Fitting an antibody to a charged patch on a bacterial regulator

A surface rich in arginine, lysine and glutamate is hard to bind, because its polar groups give up water and need new partners in return. The target here, a putative transcriptional regulator from bacteria, posed this problem with charged helices flanking a short loop.

The target sequence was: MNQSRRAILLALGNLVKKRRTELGISQEELGFRANLDRTYISGIERGVRNPSLTALVSLAKGLSLTVSTLLNGLEVEVDEIE

The starting antibody Fv was: VH: QVQLQESGPGLVKPSETLSLTCTVSGFSLSDYDLHWVRQAPGKGLEWLGVILSEGGTNYNTPFTSRLTISVDTSKNQFSLKLSSVTAADTAVYYCARYHKSGLAHWGQGTLVTVSS VL: EIVLTQSPDFQSVTPKEKVTITCRASQSVLSFLHWYQQKPDQSPKLLIKHASKLESGIPSRFSGSGSGTDFTLTINSLEAEDAATYYCQQTGAGPFTFGQGTKLEIK

Residues are numbered sequentially along each chain, not by an antibody convention. All structures, and the effect of every change, were inferred from computer predictions rather than measured.

In the starting design, the first running best, heavy-chain D33, L52 and N58 and light-chain F96 surrounded the target loop G24 to S26. Heavy-chain E54 paired with target R20, heavy-chain Y98 and S101 hydrogen-bonded to target E29, and light-chain F32 and T91 met target R33.

The first mutant changed heavy-chain D to Y at position 33, and predicted binding suffered. The aspartate, in CDR-H1, had hydrogen-bonded to target S26. The mutant could not be placed reliably on the target, but a bulky ring was plausibly a poor substitute for a short carboxylate.

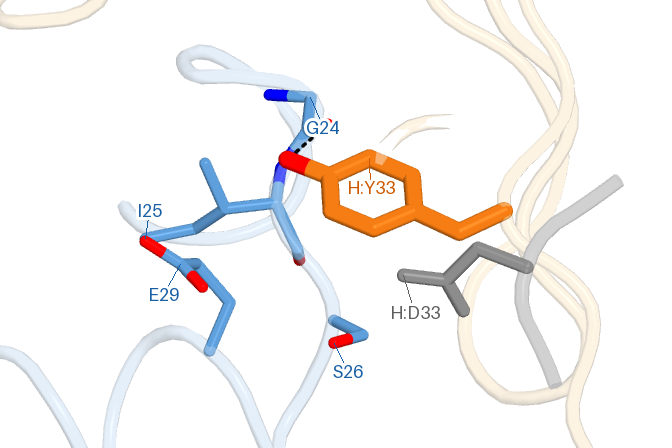
Heavy-chain D to Y at position 33 is shown with target G24, I25, S26 and E29, the old side chain in gray, the new in orange and the target residues in blue. These views use one predicted model apiece and draw its polar contacts as dashes; a bond that most other predictions lack is treated as absent in the text.

Against the running best, the mutant with heavy-chain L to F at position 52 and N to G at position 58 lost heavily on predicted affinity. In CDR-H2, L52 had rested against target G24 and I25, while N58 had hydrogen-bonded to the backbone of target T21 and E22. No trustworthy arrangement emerged. The ring may have crowded the loop, and glycine had no side chain to make those bonds.

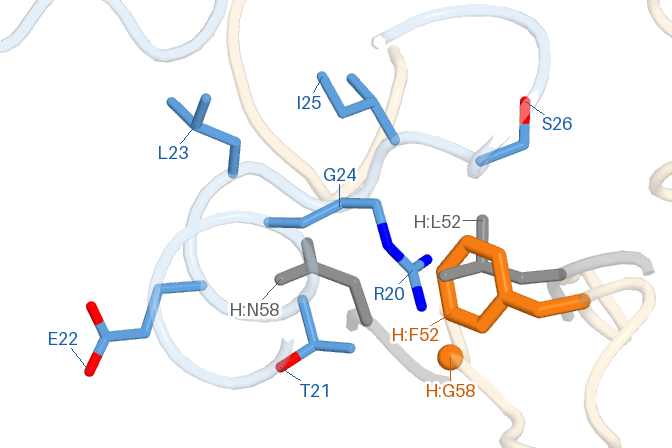
Heavy-chain L to F at position 52 and N to G at position 58 are shown with target R20 through S26.

With heavy-chain L to I at position 29 and light-chain F to Y at position 96, the binder was predicted to grip the target far worse. Heavy-chain L29 had made no steady contact, whereas light-chain F96, in CDR-L3, had lain against target G24. An added hydroxyl might have fitted badly there, but the mutant's placement was uncertain and neither change was tested alone.

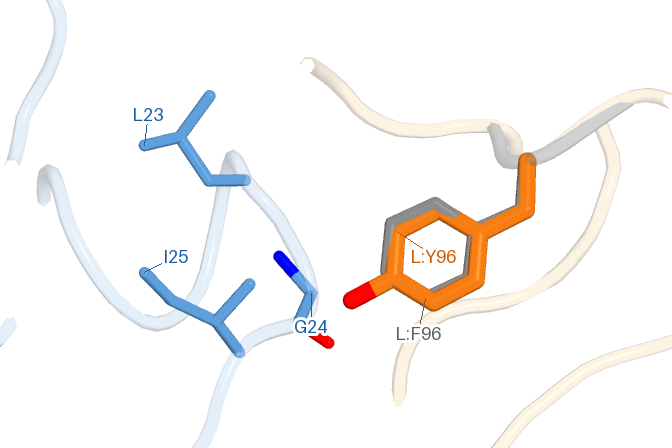
Light-chain F to Y at position 96, laid onto the earlier design's pose, is shown with target L23, G24 and I25.

Next to the running best, the mutant with heavy-chain D to E at position 33 and light-chain F to S at position 32 was modelled to bind far worse. Its geometry was unresolved. Glutamate may have overreached target S26, and serine removed the CDR-L1 ring that had covered target R33.

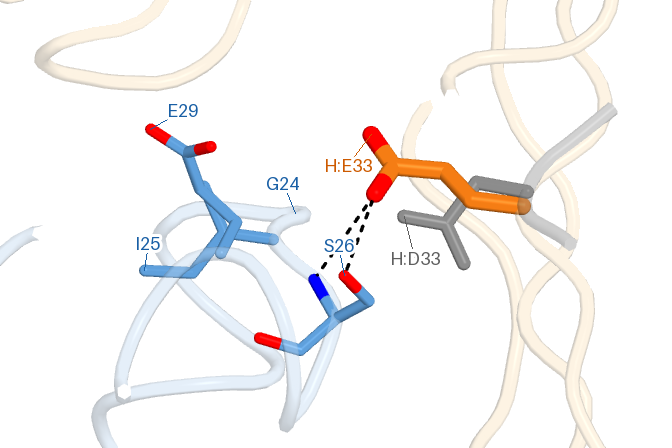
Heavy-chain D to E at position 33 is shown with target G24, I25, S26 and E29.

Predicted affinity after light-chain F to L at position 96 was sharply reduced. The new contacts could not be established. Glycine leaves its backbone exposed, so target G24 probably suited a flat, nonpolar ring better than a branched side chain.

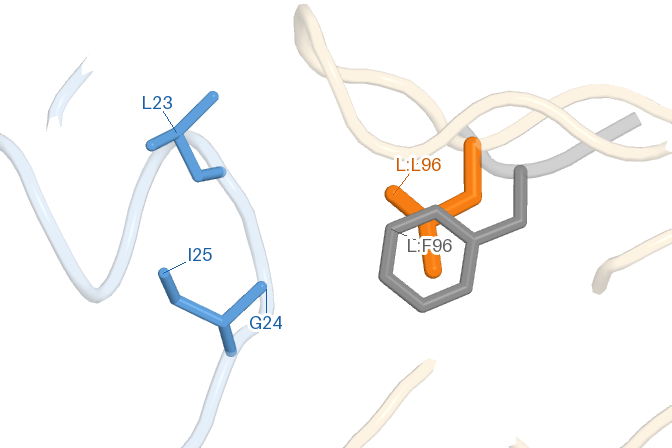
Light-chain F to L at position 96 is shown with target L23, G24 and I25.

On changing heavy-chain D to H at position 33 and light-chain G to Y at position 92, predicted binding suffered. The aspartate had bonded to target S26, while the CDR-L3 glycine had only grazed target L23, R33 and S64. Without a dependable structure, either the lost carboxylate or the added bulk could have been responsible.

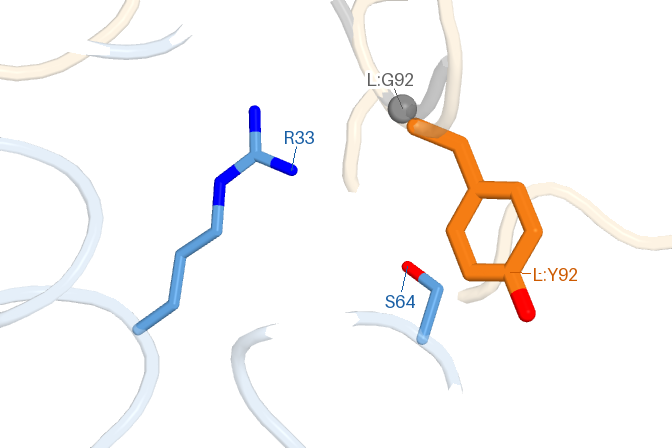
Light-chain G to Y at position 92 is shown with target R33 and S64.

Against the running best, the mutant with light-chain F to E at position 32 and G to M at position 94 lost on computed affinity. The ring had leaned on target R33, and the CDR-L3 glycine had bonded backbone to backbone with target L23. The new arrangement was uncertain: an acid may have replaced the ring poorly, or methionine may have been too large.

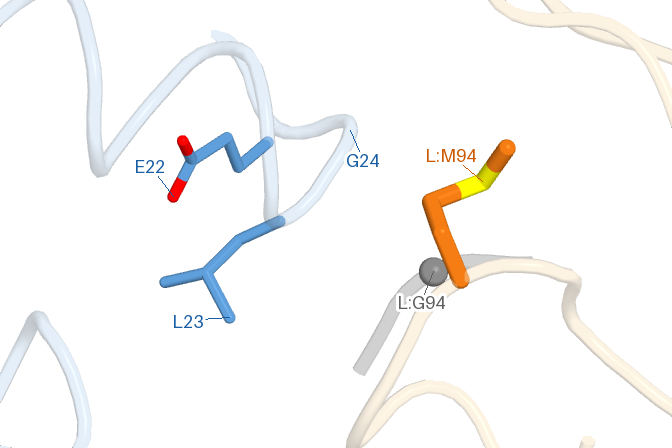
Light-chain G to M at position 94 is shown with target E22, L23 and G24.

With heavy-chain S to A at position 53 and light-chain F to H at position 32, the predicted grip was about the same. A faint CDR-H2 contact with target S26 disappeared. Histidine kept a ring against target R33, which gained a hydrogen bond from the light-chain G92 backbone. The starting design remained the running best.

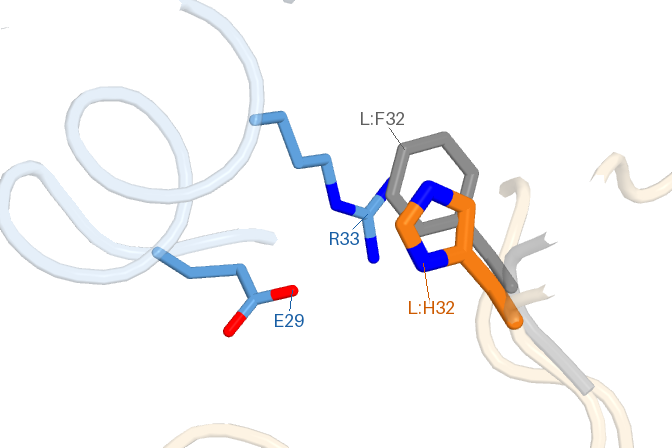
Light-chain F to H at position 32 is shown with target E29 and R33.

Next to the running best, the mutant with light-chain G to A at position 94 was predicted to bind better, and the change was kept. The backbone bond to target L23 survived, and the light-chain G92 backbone gained one to target R33. A methyl group may have steadied CDR-L3 without crowding it.

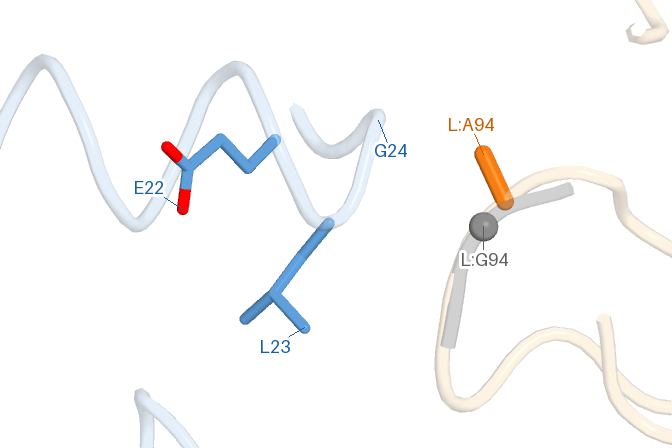
Light-chain G to A at position 94 is shown with target E22, L23 and G24.

Computed affinity improved after light-chain F to Y at position 32 and G to L at position 92, and both were carried forward. Each position kept its contact with target R33, while heavy-chain Y98 lost its hydrogen bond to target E29. The contacts did not explain the gain.

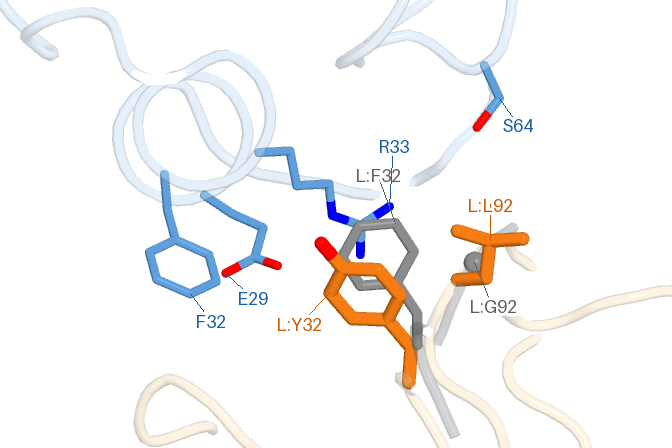
Light-chain G to L at position 92 and F to Y at position 32 are shown with target E29, F32, R33 and S64.

When heavy-chain L changed to N at position 52, predicted binding suffered. Leucine had covered target G24, I25 and S26, but asparagine reached only S26, suggesting that this loop preferred a nonpolar partner. Heavy-chain E54 and N58 also lost contacts with target S26 and E22, respectively. Heavy-chain D31 gained a salt bridge with target R38 but approached the like-charged target E28.

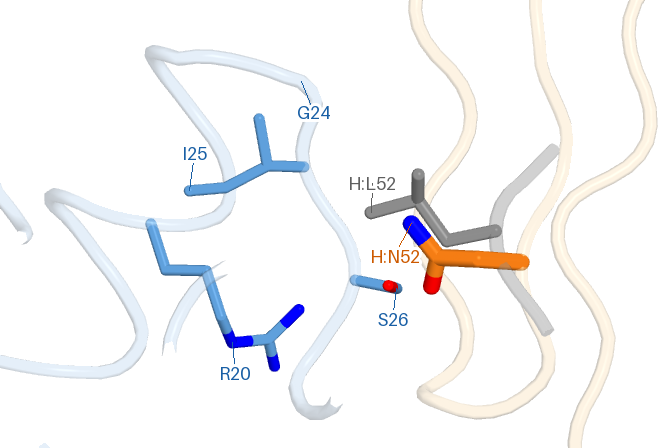
Heavy-chain L to N at position 52 is shown with target R20, G24, I25 and S26.

Against the running best, the mutant with heavy-chain N to F at position 58 and light-chain L to D at position 92 lost on predicted affinity. Phenylalanine touched target T21 and G24 but could not replace asparagine's bonds to the target backbone, and light-chain F96 left target G24. New salt bridges, from light-chain D92 to target R33 and heavy-chain K100 to target E28, apparently did not compensate.

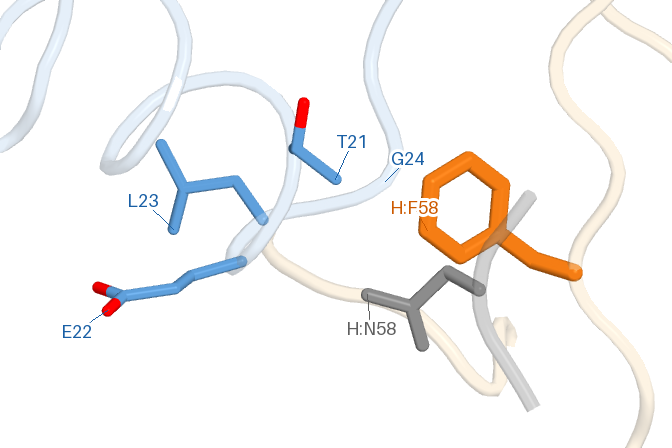
Heavy-chain N to F at position 58 is shown with target T21 through G24.

With light-chain A to E at position 93, the modelled grip was about the same, so alanine stayed. Both CDR-L3 residues merely brushed target L23, probably leaving the charge little to do. Heavy-chain K100 newly touched target E28 without evident benefit.

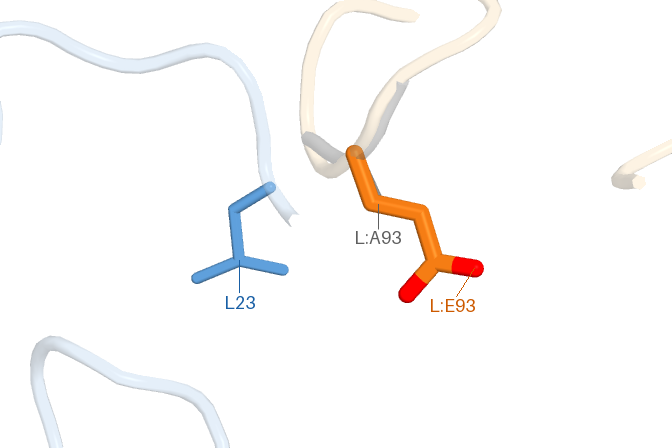
Light-chain A to E at position 93 is shown with target L23.

Next to the running best, the mutant with light-chain Y to F at position 32 was predicted to bind about equally well, and tyrosine stayed. Either ring lay against target R33, and heavy-chain K100 gained a salt bridge with target E28. The hydroxyl seemed dispensable, pointing to light-chain L92 as the source of the earlier paired gain.

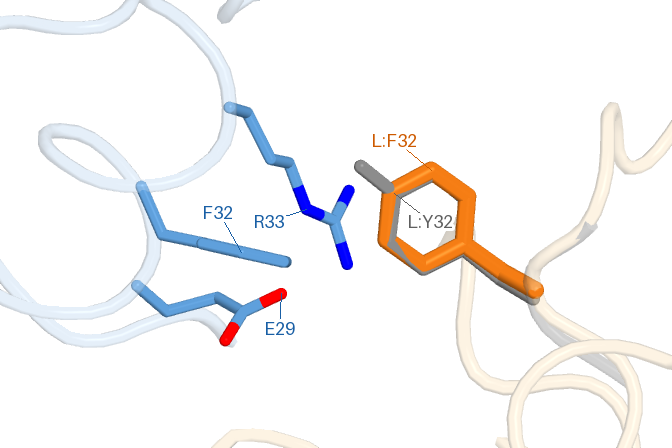
Light-chain Y to F at position 32 is shown with target E29, F32 and R33.

Predicted affinity after heavy-chain G to E at position 56 improved, and the change was kept. The CDR-H2 glycine had made no lasting contact. Glutamate lay against target K17 and T21 and formed salt bridges with target K17 and R20, while heavy-chain E54 gained one with target R38. The added acid likely complemented this basic patch.

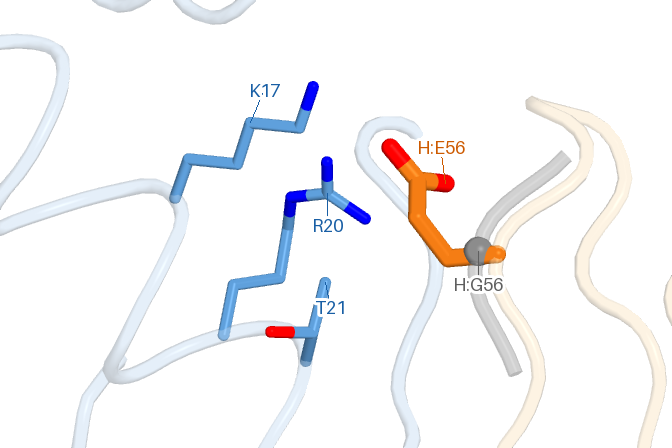
Heavy-chain G to E at position 56 is shown with target K17, R20 and T21.

This mutant was the overall best, carrying heavy-chain E56 and light-chain Y32, L92 and A94. It was predicted to bind far better than the start, with a confidently modelled interface.

Its sequence was: VH: QVQLQESGPGLVKPSETLSLTCTVSGFSLSDYDLHWVRQAPGKGLEWLGVILSEGETNYNTPFTSRLTISVDTSKNQFSLKLSSVTAADTAVYYCARYHKSGLAHWGQGTLVTVSS VL: EIVLTQSPDFQSVTPKEKVTITCRASQSVLSYLHWYQQKPDQSPKLLIKHASKLESGIPSRFSGSGSGTDFTLTINSLEAEDAATYYCQQTLAAPFTFGQGTKLEIK

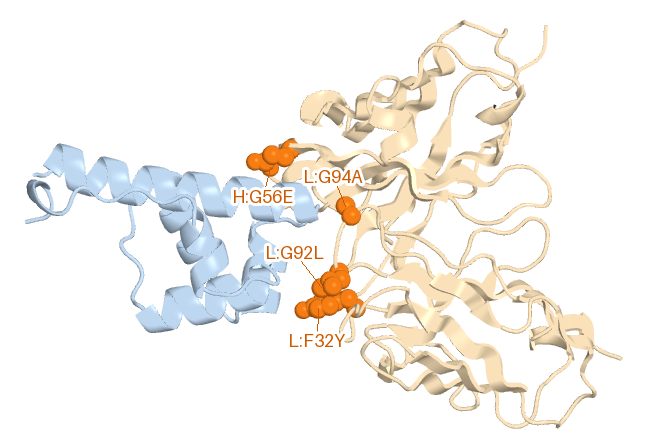
The final complex is shown with the target in pale blue, the binder in pale orange and the changed side chains as orange spheres.

For this target, the predictions favored acids at heavy-chain 54 and 56, facing target K17, R20 and R38. Around the target loop they favored a short aspartate at heavy-chain 33, nonpolar leucine at heavy-chain 52, hydrogen-bonding asparagine at heavy-chain 58 and phenylalanine at light-chain 96. Heavy-chain Y98, never varied, met target E29.

Near target R33 and L23, they favored a ring at light-chain 32 and backbone hydrogen bonds from CDR-L3, with leucine at 92 and a small alanine at 94. They argued against replacing the residues around the target loop, since every mutant that did so fared worse, even when it gained salt bridges elsewhere.